Client: The target is a helix-turn-helix domain-containing protein from Kiloniella, possibly just one domain of it, and the binder is a nanobody.

Target sequence: MQQKNTPHPVDCYVGKKLRMRRTILGISQAELADQVGISAQQVQKYEAATNRISVSKLWDFSKALNTTTEYFFRGYKD

Starting nanobody: EVQLQASGGGLVQAGGSLRLSCAASGSDLDIVSMAWYRQSPGKERELVAKSKGIKITYADSVKGRFTISNDAAKNTVDLQMNSLKPEDTAVYYCNAEILRYRGSGYSIPDVWGQGTQVTVSS

Predicted starting complex, target first:
Amino acid sequence: MQQKNTPHPVDCYVGKKLRMRRTILGISQAELADQVGISAQQVQKYEAATNRISVSKLWDFSKALNTTTEYFFRGYKD
Amino acid sequence: EVQLQASGGGLVQAGGSLRLSCAASGSDLDIVSMAWYRQSPGKERELVAKSKGIKITYADSVKGRFTISNDAAKNTVDLQMNSLKPEDTAVYYCNAEILRYRGSGYSIPDVWGQGTQVTVSS
């Protein structure tokens, strides 16, 4: 289990978009975590795609980062 | 190309209200911030209100009277102006910072809308 951990390419892309948006806005992982009621470590794992983001949590992130849920998929090529 | 379209200006009596609206258009908009600036005759353009993420900044002269709000789904930013005073008379400009990817990096250039006149009569 451990984990072989082979994240889905979409989860990887969403994690990168999350990190980029957060960083461009000047928000730390801890600040974002506080906004959405989770730990900074959990934010780190979402950005690295070692944890998958639930739909409800993605919605929370979109509000905290003043964007839409569509933003996290924009530009993804399957 | 990104364009900003502002609306809602006009003539209003002191104590009155106006709502300015600004809409960004273009493909794949990655908006970092949207803001309202104003410029009175003989003065430099000054920030009135700015929205960056959920962080909002107001000029001291408008705090408590003006409210900035945005709609990320529509790429719009509005400025609700209450309790207007003659000194609020100015051309109001919408501004947006847009993320652009270039080669191996990125930039965050500003885009400006056309001004809209707000005139507050005594």

Where is the site?

Consultant: Mostly on helices and neighboring loops. The nanobody's CDR1 lies by target R21, Y71 and R74, CDR2 by L25, Q35 and A64, and CDR3 by M20 and I24. Numbering is sequential along each chain, with no antibody scheme. All structures and binding effects here are computed, not measured.

Client: So if I change the binder's G to A at position 53, does binding go down?

Consultant: No, it is predicted to hold steady. This CDR2 glycine only grazes target L25, L65 and N66. Alanine rests its methyl against both leucines, without clear benefit, so the start remains the parent sequence.

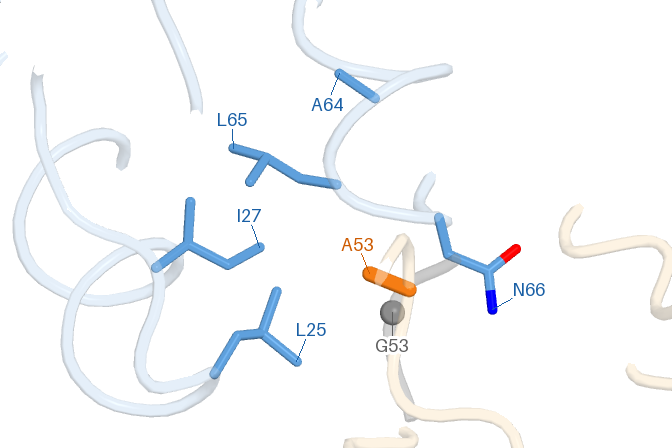
G to A at position 53, with the old residue gray, the new one orange and target residues, including L25 and L65, blue. Here and below, any dashes link polar atoms that lie close in one sampled model; the text goes by what most predictions agree on, which may be fewer bonds.

Client: How does the mutant with G to E at position 53 compare?

Consultant: It is predicted to bind far more weakly. The glutamate cannot be placed reliably, though a charge would plausibly be unwelcome beside the target's leucines.

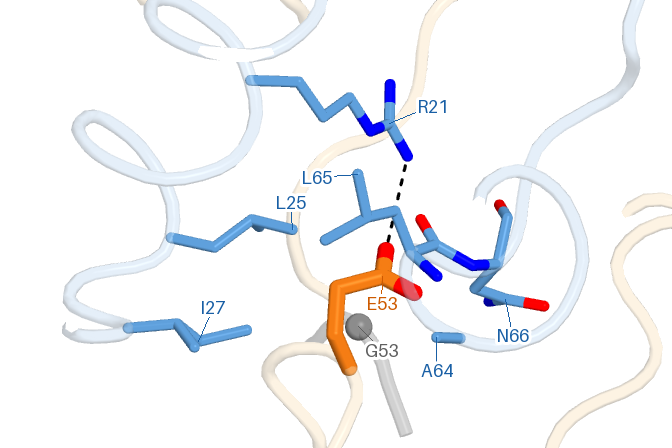
G to E at position 53, near target L25, L65 and N66.

Client: Does binding get worse or better with D to Q at position 28?

Consultant: Better, the prediction says. In CDR1, aspartate hardly reaches target R74. Glutamine lies against it, makes a backbone hydrogen bond with it and also hydrogen bonds to target E70. A neutral amide probably suits that acidic neighbor better. This mutant becomes the parent sequence.

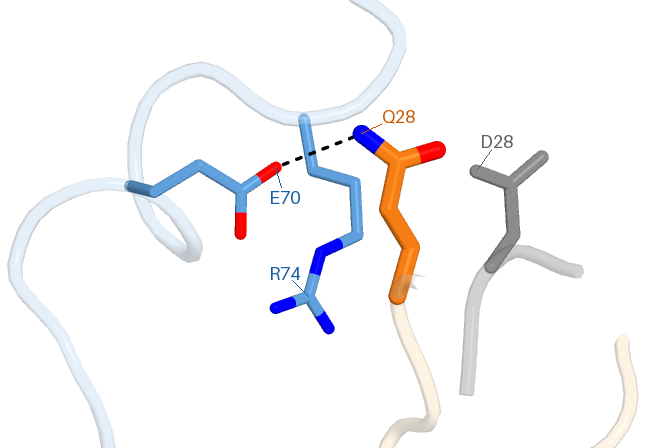
D to Q at position 28, with target E70 and R74.

Client: Does L to V at position 99 make a better or a worse binder?

Consultant: A better one, as modelled. In CDR3, leucine touches target M20, whereas valine meets I24, and binder Y106 also leaves M20. The shorter branch may fit this hydrophobic patch more comfortably. The change is carried forward.

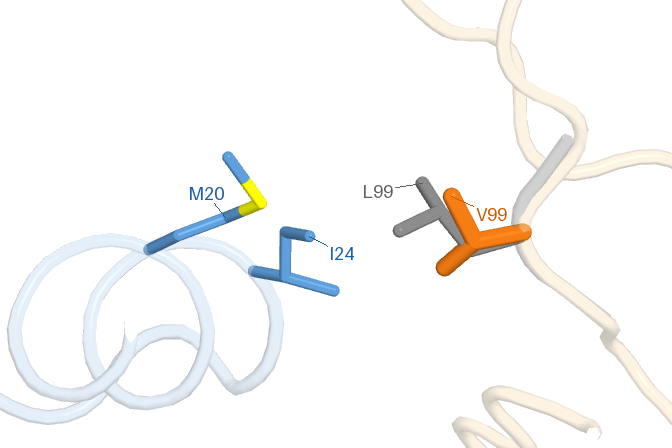
L to V at position 99, with target M20 and I24.

Client: Is it deleterious to combine I to V at position 31, V to P at position 32 and K to R at position 52?

Consultant: Yes, predicted binding falls. Position 31 loses its backbone hydrogen bond to target R21, while proline keeps the contact with I24. Position 52 trades contact with target L25 for a hydrogen bond to the I24 backbone. No single change can be blamed.

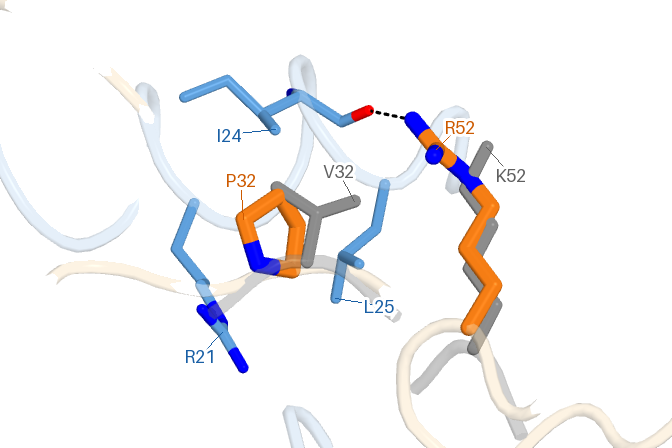
V to P at position 32 and K to R at position 52, with target R21, I24 and L25.

Client: Tell me what G to S at position 53 does to affinity.

Consultant: It lowers predicted affinity. In the current parent sequence, glycine makes a backbone hydrogen bond to target N66. Serine instead touches target L25 and bonds to the A64 backbone. Its hydroxyl may be a poor trade in this largely nonpolar spot.

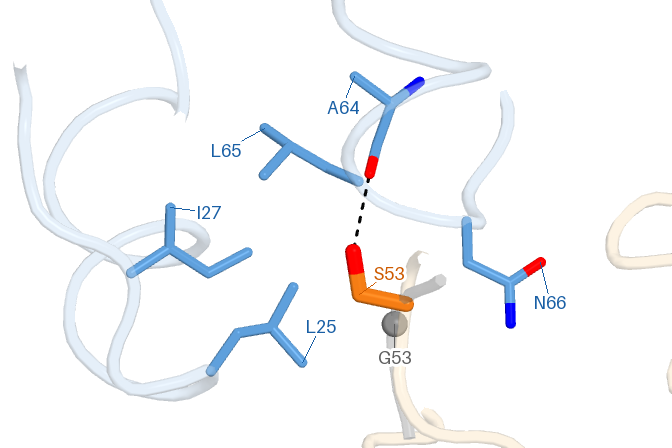
G to S at position 53, with target L25, A64 and N66.

Client: If I introduce G to Y at position 53, does binding go down?

Consultant: Yes, it is predicted to drop sharply. Tyrosine contacts target L25 and N66 and still hydrogen bonds to N66, but binder L29 loses its backbone bond to target R74. Accommodating the ring may shift the binder.

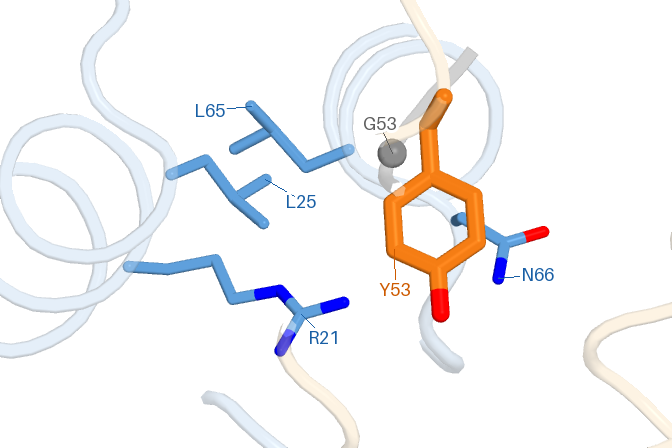
G to Y at position 53, with target L25, L65 and N66.

Client: How does the mutant with D to E at position 30 bind?

Consultant: About as the parent sequence does, by prediction. Both acids lie against target Y71, and the salt bridge moves from target R74 to K17, apparently an even exchange. The parent sequence stays.

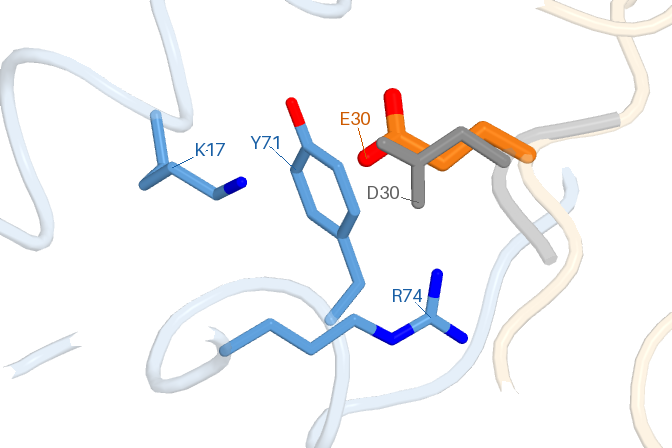
D to E at position 30, with target K17, Y71 and R74.

Client: Is binding worse or better with D to E at position 30, G to A at position 53 and I to F at position 54 together?

Consultant: Better, as computed, and all three enter the parent sequence. Phenylalanine keeps isoleucine's contacts with target Q35 and A64, reaches I27 and E31, and adds a backbone-to-backbone hydrogen bond with A64. Alanine meets target L25 and L65, while position 30 keeps Y71 but loses its salt bridge. The first two changes are neutral alone, which points toward the broad ring, though it may depend on them.

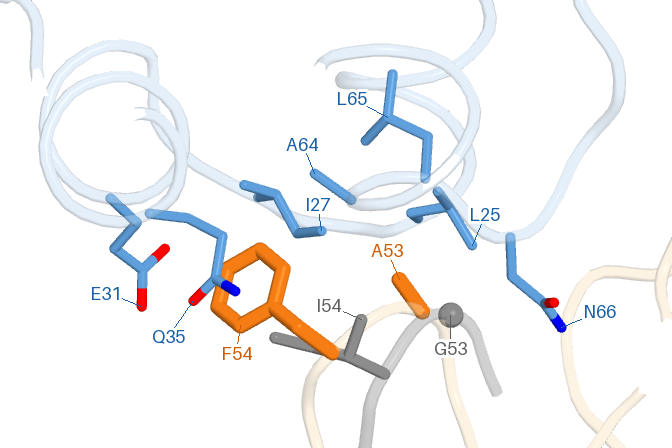
I to F at position 54 and G to A at position 53, with target L25, I27, E31, Q35, A64 and L65.

Client: Do Q to D at position 28, E to G at position 30 and F to Y at position 54 make a better or a worse binder?

Consultant: A far worse one, in the prediction. Aspartate forms a salt bridge with target R74 but gives up glutamine's backbone bond and packing there. Glycine loses target Y71, and tyrosine loses E31. The earlier preference for glutamine suggests position 28 contributes, but the effects are not separated.

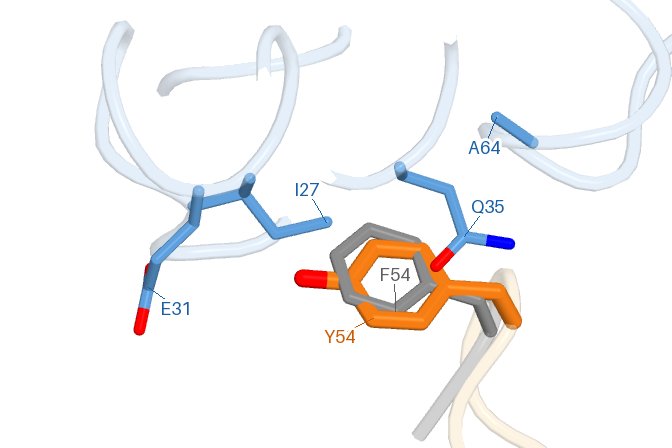
F to Y at position 54, with target I27, E31, Q35 and A64.

Client: Is it deleterious to combine E to D at position 30, V to I at position 32 and F to I at position 54?

Consultant: Yes, binding is expected to weaken. Aspartate regains the salt bridge to target R74, and position 32 adds contact with I24. However, position 54 loses target I27, E31 and the backbone bond with A64, and binder K55 loses its salt bridge to target E31. Those CDR2 losses may outweigh the gains.

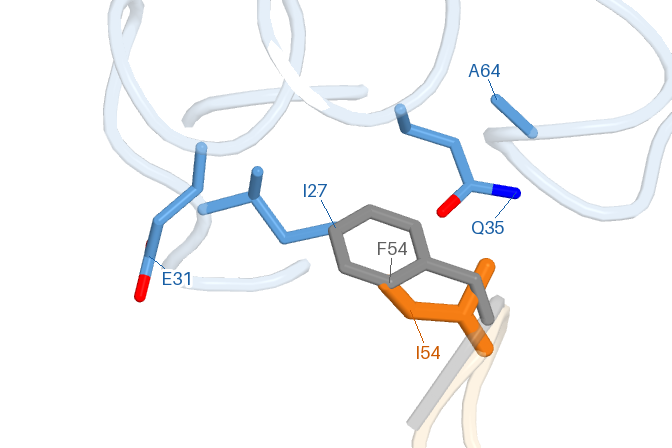
F to I at position 54, with target I27, E31, Q35 and A64.

Client: What does L to R at position 29 do to affinity?

Consultant: It greatly lowers predicted affinity. This CDR1 leucine only brushes target R74, whereas arginine presses a like charge against it, and binder Q28 loses its packing there. Repulsion is the likely cause.

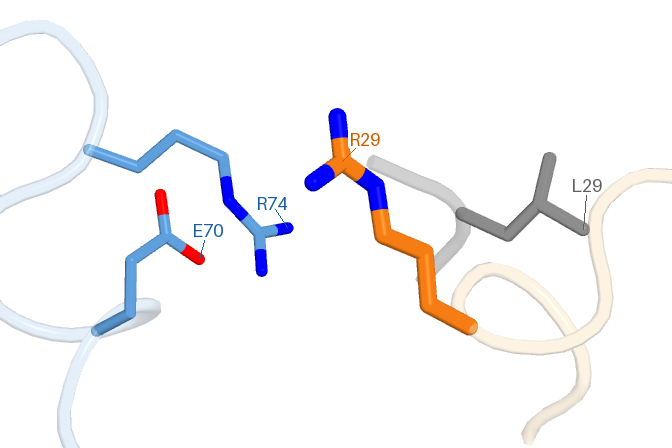
L to R at position 29, with target E70 and R74.

Client: If I introduce I to R at position 31, does binding go down?

Consultant: Yes, steeply, in the prediction. The backbone hydrogen bond to target R21 disappears, and arginine finds no lasting partner. Binder Q28, V32 and A72 lose contacts too, suggesting that isoleucine helps hold CDR1 in shape.

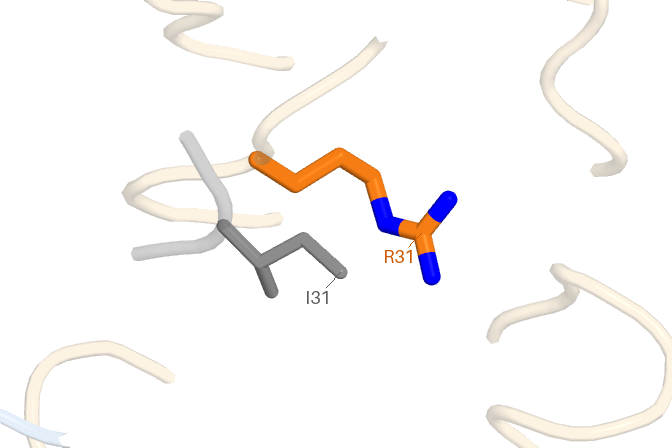
I to R at position 31, with no target residue close enough to draw.

Client: Describe binding with Q to T at position 28, A to G at position 53 and F to I at position 54.

Consultant: It is modelled as far weaker than with the parent sequence. Threonine touches target R74 without the backbone bond, glycine gives up close contact with L25 and L65, and isoleucine keeps only its packing against Q35 and A64. Loosening two loops together may explain the size of the drop.

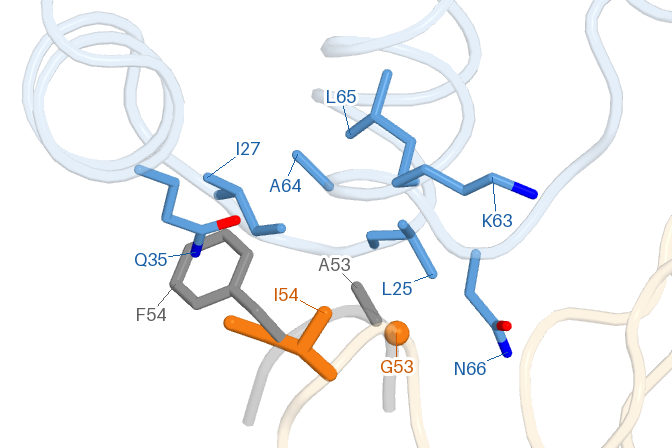
F to I at position 54 and A to G at position 53, with target L25, I27, Q35, A64 and L65.

Client: Is binding worse or better with F to Y at position 54 alone?

Consultant: Neither, by prediction, so phenylalanine stays. Tyrosine loses packing against target E31 and A64 but retains I27, Q35 and the backbone bond with A64. Either ring seems to serve, which implicates positions 28 and 30 in the earlier triple mutant containing this change.

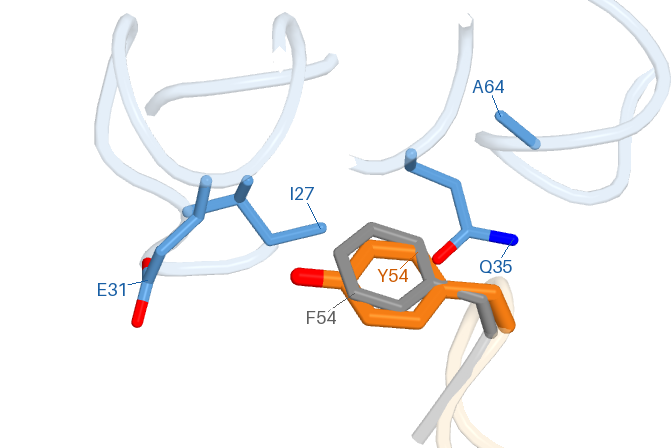
F to Y at position 54, with target I27, E31, Q35 and A64.

Client: Does Q to N at position 28 make a better or a worse binder?

Consultant: Neither; predicted binding stays comparable. The shorter amide preserves both the packing and the backbone bond with target R74, so exact length seems unimportant. Glutamine is retained.

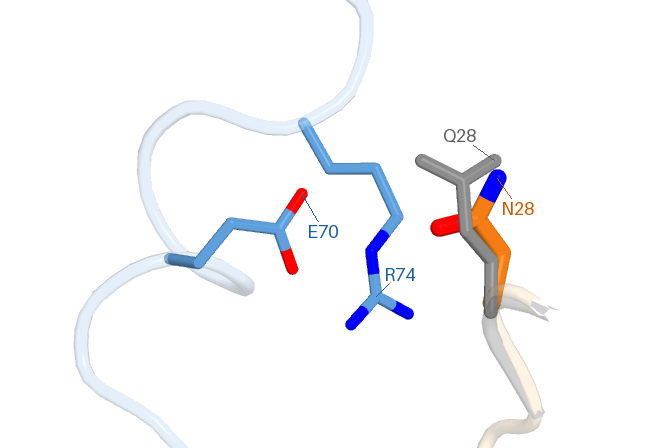
Q to N at position 28, with target E70 and R74.

Client: Is F to K at position 54 deleterious?

Consultant: Yes, it is predicted to be. Of the ring's contacts, lysine keeps only packing against target A64, and binder A53 loses target L25 and L65. Polar contacts appear elsewhere, but a flexible, charged chain apparently cannot replace the ring's broad surface.

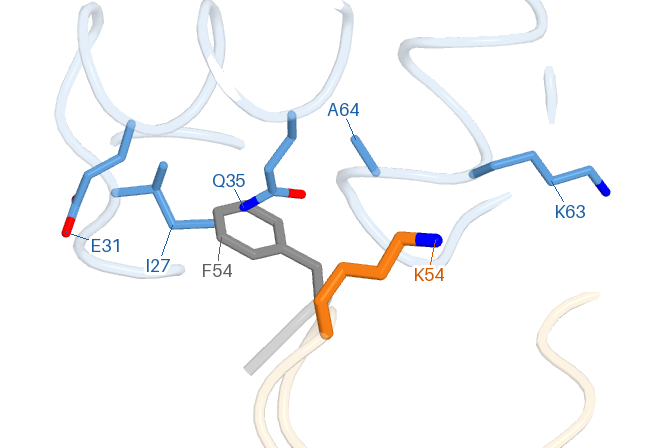
F to K at position 54, with target I27, E31, Q35 and A64.

Client: Tell me what Y to L at position 106 does to affinity.

Consultant: It leaves predicted affinity about unchanged, and tyrosine stays. This CDR3 ring rests on target I24, which leucine scarcely reaches, and binder V32 loses target L25. Those contacts seem to contribute little.

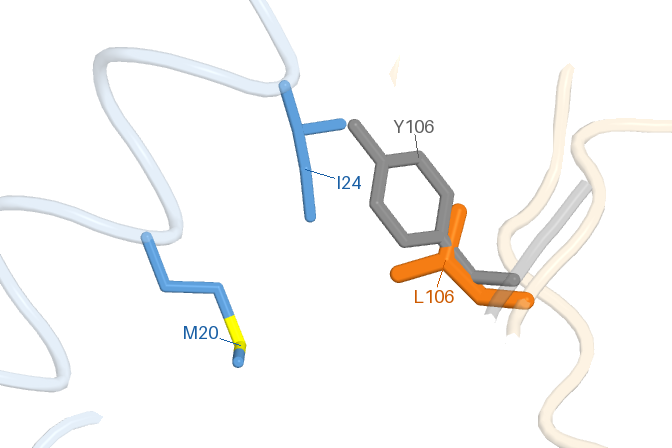
Y to L at position 106, with target M20 and I24.

Client: Which design is best overall?

Consultant: The one with D to Q at position 28, D to E at position 30, G to A at position 53, I to F at position 54 and L to V at position 99. It is predicted to bind far better than the start, with a confidently modelled interface.

Final sequence: EVQLQASGGGLVQAGGSLRLSCAASGSQLEIVSMAWYRQSPGKERELVAKSKAFKITYADSVKGRFTISNDAAKNTVDLQMNSLKPEDTAVYYCNAEIVRYRGSGYSIPDVWGQGTQVTVSS

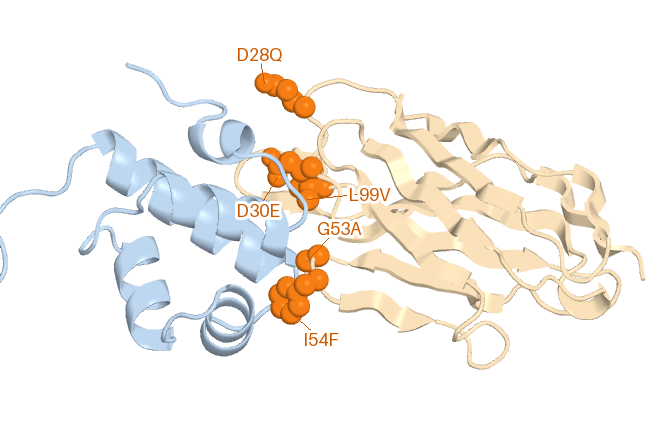
The whole final complex, with the target pale blue, the binder pale orange and side chains that differ from the start as orange spheres.

Client: What does this target want from a binder?

Consultant: In CDR2, the predictions favor an aromatic ring at position 54, against target I27 and Q35, with a backbone bond to A64. Position 53 does best as glycine or alanine beside the target's leucines. In CDR1, they favor a neutral amide at 28 against target R74, isoleucine at 31 with its backbone bond to R21, and probably either acid at 30 against Y71. In CDR3, they prefer valine to leucine at 99, by target I24, while 106 tolerates tyrosine or leucine. They disfavor polar or bulky side chains at binder position 53, lysine at 54, and arginine at 29 or 31.